A site made mostly of helices poses a chemical problem: its backbone is largely occupied with its own hydrogen bonds, so a partner has to fit a surface of side chains, with aliphatic groups scattered among polar and charged ones. Here that surface belongs to competence protein ComFB from Alicyclobacillus, and the partner is a 94-residue minibinder.

Target sequence: MPIVNVTEQLATQLLQDSEIYDLLKCKCEQCISDVLAMALNRLPARYVTTDTGRVFVNASYYLHPQLQSDIVTELTRSALQVSSHPHHAQQPKVADTP

Starting binder sequence: SNHLDFYEFEMLVLLGKNEYRFNLIIAKGKKPKLIFSPAMKEMLKKVKSVEITDTNGNTMIVEHDLKEKDEDKSFDKFMAKIEKTIDKLIKLQN

Backbone model:
């Protein structure tokens, strides 16, 4: 039976689907991973089991405003830090195409 | 890092018997932009007011007009008032 870290899933979702993404000067996979790793190391893990590898989330549990607030706080702090000191600042961040 | 430059505020949210504390991070040197998750927004739509405190202890209350028929307009005004209050608190620190 697979397990997932709900904090990690929610942080990944909020980073890409919110205005936090717009704080990043570089949106490459490495910079996104740096933001996620930095934020997640400051957040509590919440492991749950899944039935089929799909996130089967009790909405009232994972939509709790305090958890989402904590995640937004740490993602915002981390995005600002990564944007100030990007690993590969020699490439244009918004001009690159896949 | 030790060189990051942002303001931090605590928003106290009371809903029924529950108390929530939202820590807001605002980048320095830019127009304040508040970031709320969907769950935070759903809660904020239901509250009459929030209390915002800066790191110096300065506190301001922002009221939400729940009697307005256009709930989306009322909520947008509430969010704008919160941004304005953050801006005032930033000016008090300077």
């Amino acid at each position: 039976m697979p397990i997932v870290n709900v904090t990690e899933q929610l942080a990944t979702q909020l980073l890409q689907d919110s205005e936090i993404y717009d704080l990043l000067k570089c949106k490459c996979e490495q910079c996104i991973s740096d933001v996620l790793a930095m934020a997640l190391n400051r957040l509590p893990a919440r492991y749950v089991t899944t039935d089929t590898g799909r996130v089967f989330v009790n909405a009232s549990y994972y939509l709790h405003p305090q958890l989402q607030s904590d995640i937004v706080t740490e993602l915002t702090r981390s995005a600002l830090q990564v944007s100030s000191h990007p690993h590969h600042a020699q490439q244009p961040k918004v001009a690159d195409t896949p | 890092s030790n060189h990051l430059d942002f303001y931090e505020f605590e928003m106290l949210v009371l809903l029924g018997k529950n108390e929530y504390r939202f820590n807001l991070i605002i980048a320095k040197g830019k127009k304040p932009k508040l970031i709320f998750s969907p769950a935070m927004k759903e809660m904020l739509k239901k509250v009459k007011s929030v209390e915002i405190t800066d790191t110096n202890g300065n506190t301001m209350i922002v009221e939400h007009d729940l009697k307005e028929k256009d709930e989306d307009k009322s909520f947008d005004k509430f969010m704008a008032k919160i941004e304005k209050t953050i801006d005032k608190l930033i000016k008090l620190q300077n």

All structures and binding effects here are computed, not measured, and may be mistaken.

At the start, the binder's first strand meets target R77 and L80, its second runs past target S69, T73 and T76, and a loop leading into its first helix reaches target E19 and Q68. Each variant is made from and compared with the template, the best design so far. Replacements always refer to binder positions.

The first variant combines F to Y at position 6 with S to N at position 37. F6, on the first strand, rests against target R77 and L80, while loop residue S37 touches target L14 and hydrogen-bonds to Q68. What the pair produces is much weaker predicted binding. No reliable bound arrangement emerges. Either enlarged side chain might fit poorly, but their effects cannot be separated.

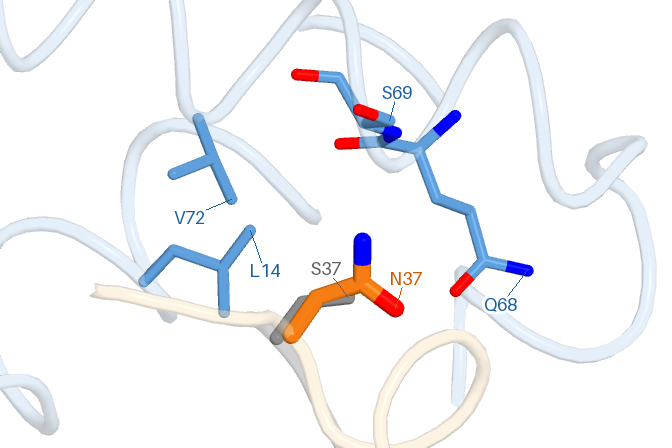
S to N at position 37 near target L14, Q68, S69 and V72, with the old side chain gray, the new one orange and target residues blue. Throughout, dashed lines are the polar contacts of just the one model drawn; the description keeps to bonds found in a majority of the models.

Next is D to P at position 5, a loop residue with no steady target contact. Versus the template, this variant is predicted to be the far stronger binder. P5 lies against target L80, Q81 and S84, and binder F6 now also reaches Q81, with some contact shifts elsewhere. Proline probably helps by exchanging a charge for a nonpolar ring beside the leucine and by stiffening the loop. This variant becomes the template.

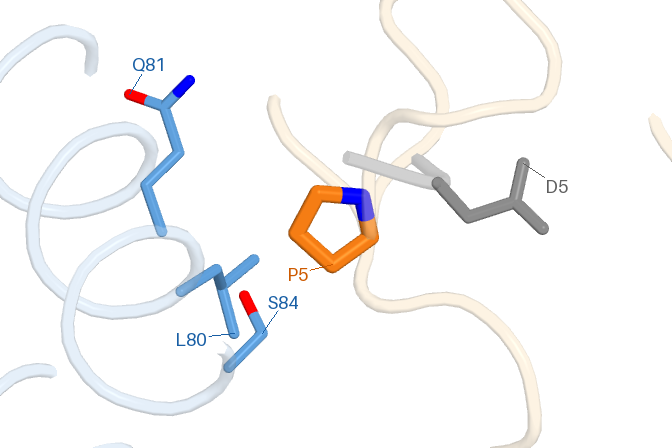
D to P at position 5, with target L80, Q81 and S84.

I to L at position 35 alters a loop residue nestled among target E19, I20, L23 and V72. The modelled effect on binding, judged against the template, is a large reduction. Leucine keeps E19 and reaches target T76 but loses all three aliphatic partners. Since the two side chains are isomers, the patch seems to select for shape.

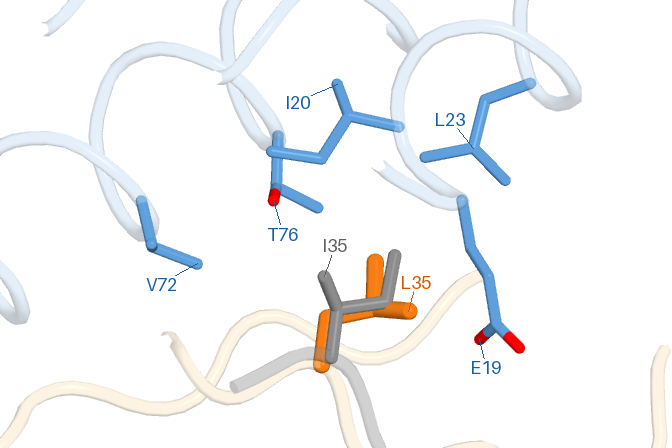
I to L at position 35, with target E19, I20, L23, V72 and T76.

F to N at position 6 comes with M to Y at position 40. F6 covers target R77, L80 and Q81, and M40, in the first helix, meets target S69. The predicted outcome for engagement of the target is a loss. N6 only grazes L80, Y40 only grazes S69, and binder P5 comes away from L80 and Q81. Removing the phenyl ring plausibly loosens this corner, although position 40 may contribute.

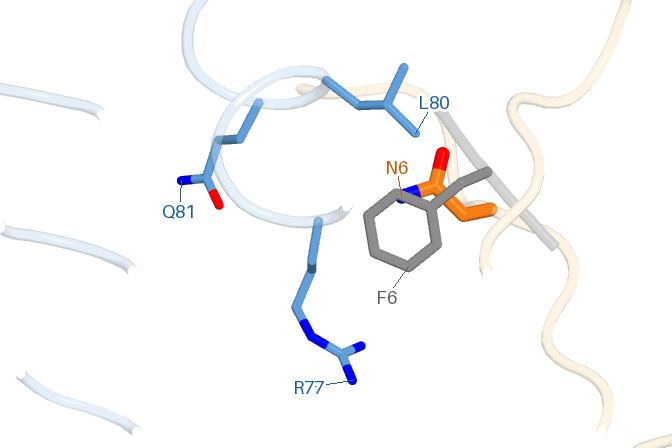
F to N at position 6, with target R77, L80 and Q81.

I to T at position 25 changes a second-strand residue that lies across target T73, T76 and R77. The replacement produces much weaker computed binding. The complex cannot be modelled with confidence, so there are no new contacts to interpret. Threonine keeps the branching but is smaller and more polar, and may cover the carbon portions of those residues poorly.

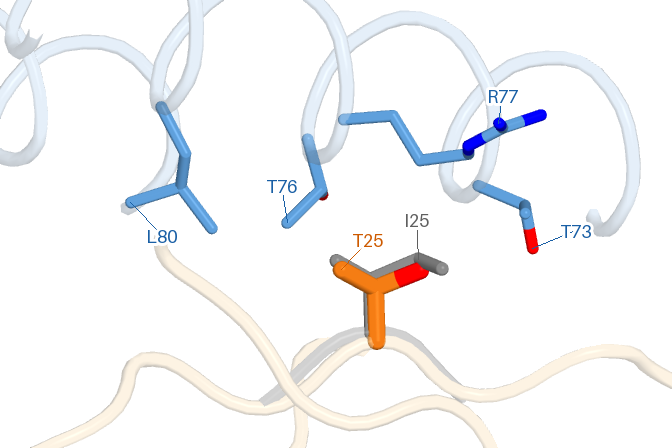
I to T at position 25, with target T73, T76, R77 and L80.

F to T at position 6 replaces the ring lying on target R77, L80 and Q81. Against the template, this variant is expected to be much the weaker binder. T6 scarcely reaches L80, and binder P5 again loses L80 and Q81, though binder L4 moves onto L80. This single replacement suggests that the ring both covers the helix and helps seat the neighbouring proline.

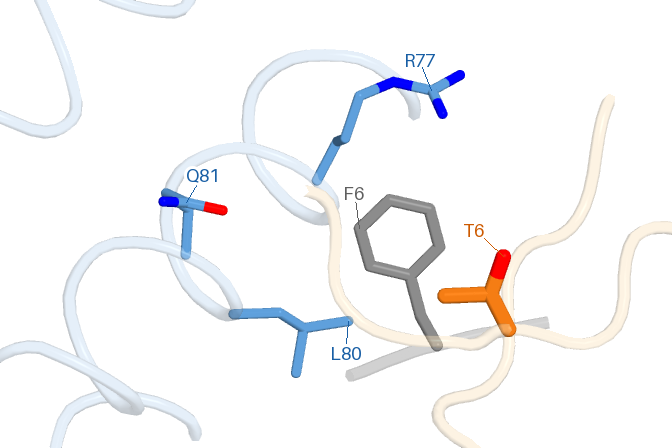
F to T at position 6, with target R77, L80 and Q81.

I to L at position 35 is now paired with M to T at position 40. I35 contacts target E19, I20, L23 and V72, and M40 contacts target S69. The predicted effect on target engagement is a steep drop. L35 retains only E19, while T40 brushes target P65 and S69. The lost aliphatic packing resembles that seen with leucine alone and could suffice to explain the result.

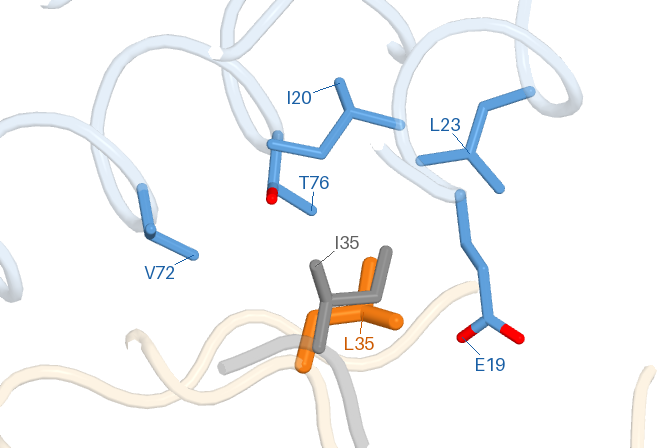
I to L at position 35, with target E19, I20, L23, V72 and T76.

Another variant joins Y to L at position 20 with I to H at position 35. Y20, on the second strand, leans on target P65, and I35 occupies the patch around target I20 and L23. Judged against the template, modelled binding is greatly reduced. L20 skims target Q66, and H35 keeps target E19 and I20 without L23 or V72. A flat, polar imidazole probably suits the patch poorly, though both replacements may matter.

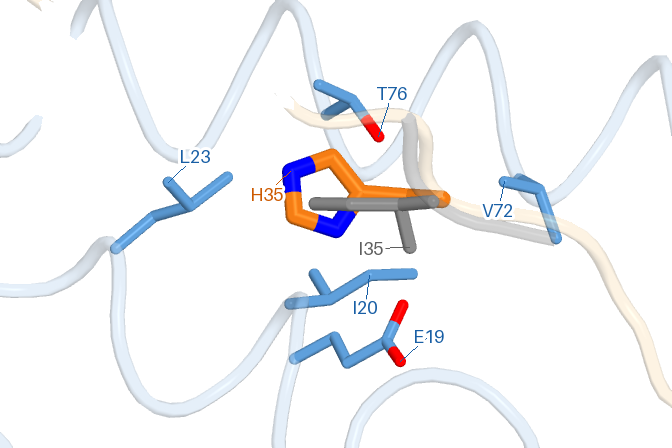
I to H at position 35, with target E19, I20, L23, V72 and T76.

I to R at position 35 accompanies S to M at position 37. I35 sits in the same aliphatic patch, and S37 hydrogen-bonds to target Q68. The computed outcome for engagement is a large loss. R35 forms a salt bridge with target E19 but leaves I20, L23 and V72. M37 meets target L14, Q68 and V72 without the hydrogen bond. The new contacts apparently do not repay those given up.

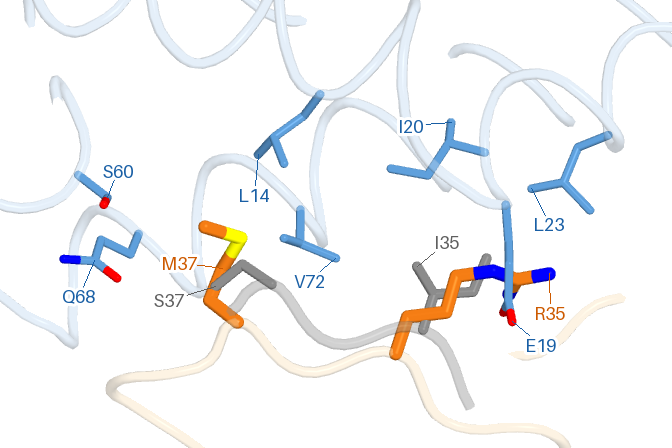
I to R at position 35 and S to M at position 37, with target L14, E19, I20, L23, Q68 and V72.

I to V at position 25 is combined with M to V at position 40. I25 spans target T73, T76 and R77, and M40 touches target S69. What these replacements produce is weaker predicted binding. V25 holds only T76, and V40 shifts to target P65. Valine may be too short at position 25, in keeping with the threonine result, but its effect is not isolated.

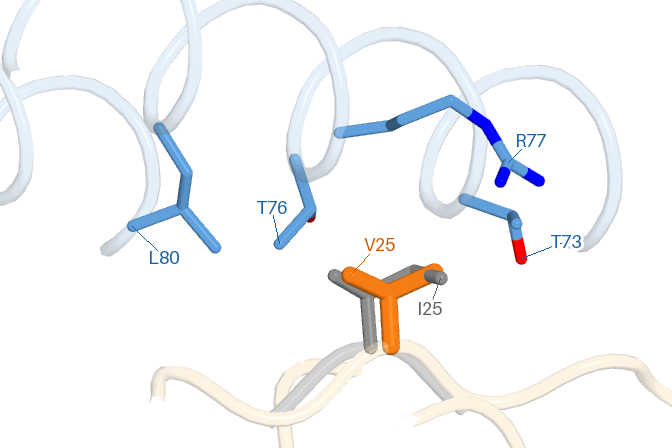
I to V at position 25, with target T73, T76, R77 and L80.

F to V at position 36 comes with M to V at position 43. Loop residue F36 has no lasting target contact, while M43, in the first helix, rests on target P65. Versus the template, this variant is predicted to be the stronger binder. V36 lightly touches target V72, V43 stays on P65, and binder A39 joins it there, while binder K33 loses its packing against target E19. Smaller side chains may let the loop and helix settle better, though neither replacement can be credited alone. Both enter the template, alongside P5.

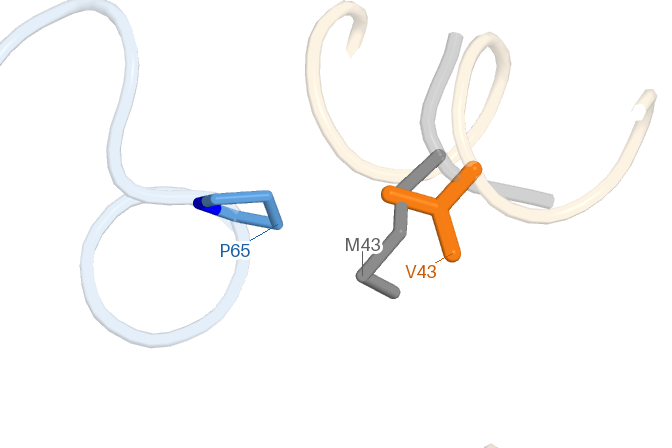
M to V at position 43, with target P65.

E to D at position 19 shortens a second-strand binder residue that only just reaches target Q66. The predicted effect on binding is roughly neutral. D19 has no steady partner on the target, suggesting that the glancing contact contributes little. The template keeps glutamate.

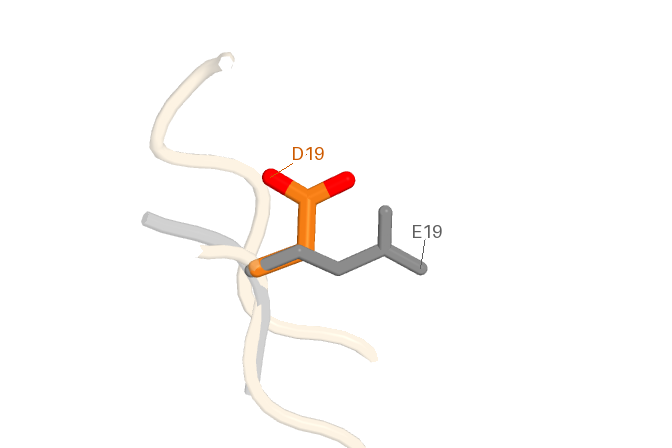
E to D at binder position 19, with no target residue close enough to draw.

F to Y at position 22 is paired with I to G at position 25. Both lie on the second strand, F22 against target S69 and I25 against target T73, T76 and R77. Modelled engagement is sharply reduced relative to the template. Y22 still meets S69, whereas G25 makes only faint contact with target T76, R77 and L80. The missing side chain is the likelier cause, although a cost from tyrosine cannot be excluded.

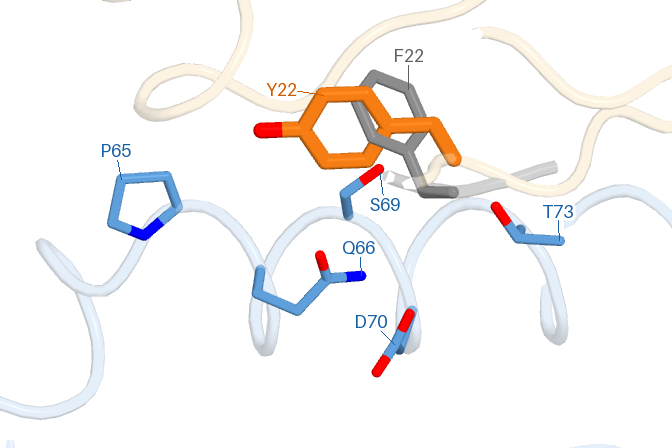
F to Y at position 22, with target P65, Q66, S69, D70 and T73.

F to Y at position 6 is combined with P to E at position 38. F6 lies on target R77, L80 and Q81, and P38, at the start of the first helix, touches target L14. The expected outcome for engagement is a large loss, and the binder has no dependable placement. Both variants containing Y6 behave this way, which hints that the hydroxyl is poorly accommodated, but each carries a second replacement.

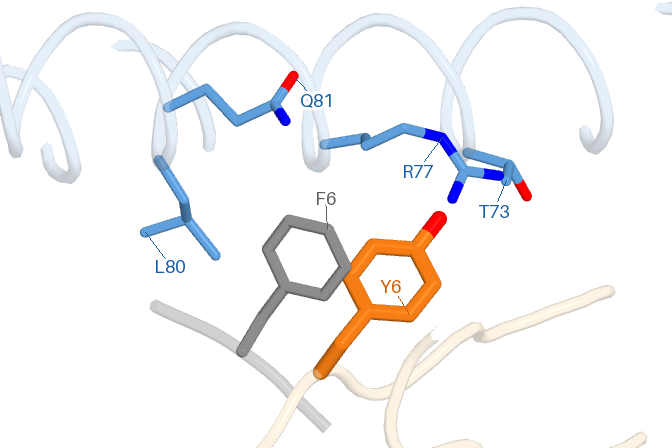
F to Y at position 6, laid onto the earlier design's pose, with target T73, R77, L80 and Q81.

E to K at position 19 accompanies K to Y at position 33. Binder E19 grazes target Q66, and loop residue K33 forms a salt bridge with the target's own E19. The pair produces essentially unaltered predicted binding. K19 still grazes Q66, while Y33 lies against target E19 and hydrogen-bonds to it, perhaps making up for the salt bridge. Neither replacement is carried forward.

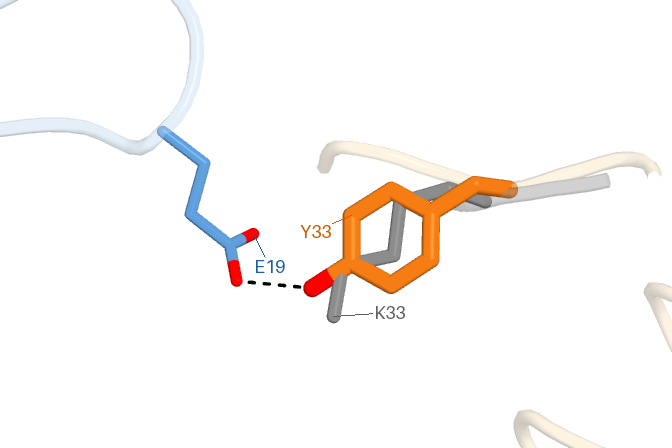
K to Y at position 33, with target E19.

K to P at position 48 alters a loop residue without a steady partner on the target. Versus the template, this variant is predicted to be about as good a binder. P48 also stays clear of the target, which probably explains the indifference. Lysine is retained.

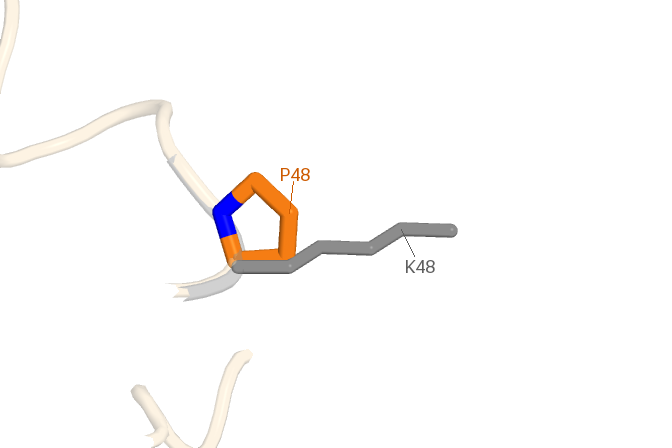
K to P at position 48, with no target residue close enough to draw.

V to L at position 36 lengthens a loop side chain in marginal contact with target V72. The computed effect on binding is about neutral. L36 has no persistent target contact, so touching V72 from here seems unimportant. The template keeps valine.

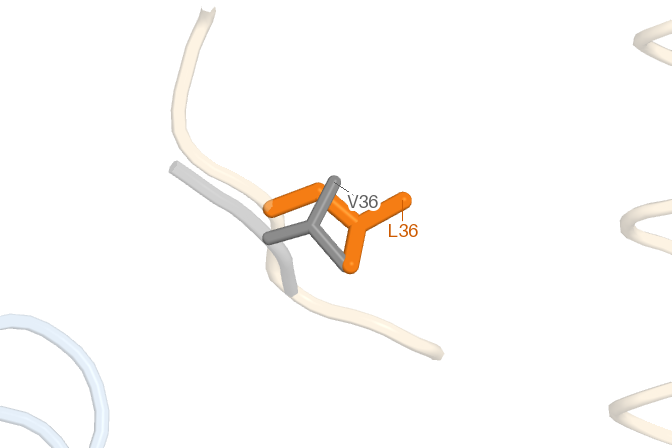
V to L at position 36, with no target residue close enough to draw.

The best design of the series carries D to P at position 5, F to V at position 36 and M to V at position 43. It is predicted to bind far better than the start, and its interface is modelled with confidence.

Final binder sequence: SNHLPFYEFEMLVLLGKNEYRFNLIIAKGKKPKLIVSPAMKEVLKKVKSVEITDTNGNTMIVEHDLKEKDEDKSFDKFMAKIEKTIDKLIKLQN

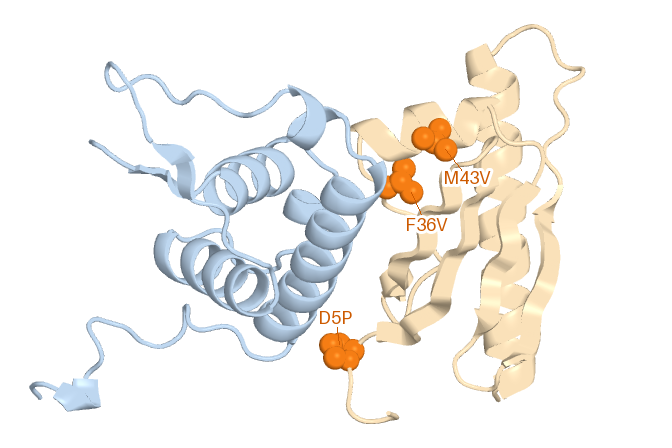
The whole final complex, with the target pale blue, the binder pale orange and the side chains that differ from the start as orange spheres.

Against this target, the predictions favor closely fitted nonpolar side chains at three places: binder P5 and F6 around target L80 and Q81, binder I25 across target T73, T76 and R77, and binder I35 against target I20 and L23. They also favor the valine pair at positions 36 and 43 over phenylalanine and methionine, with V43 on target P65 and leucine about as good at 36.

The favored design retains polar contacts around this packing, though their contributions are not tested separately. Binder E8 forms a salt bridge with target R77, and backbone hydrogen bonds link binder R21, N23 and A39 to target Q66, T73 and Q68, respectively. Binder positions 19, 33 and 48 tolerate the replacements tried.

The predictions argue against small polar residues, and possibly tyrosine, at position 6, and against shortening position 25. At position 35 they disfavor every variant tried that gives up isoleucine, even when the replacement offers a salt bridge or is as similar as leucine.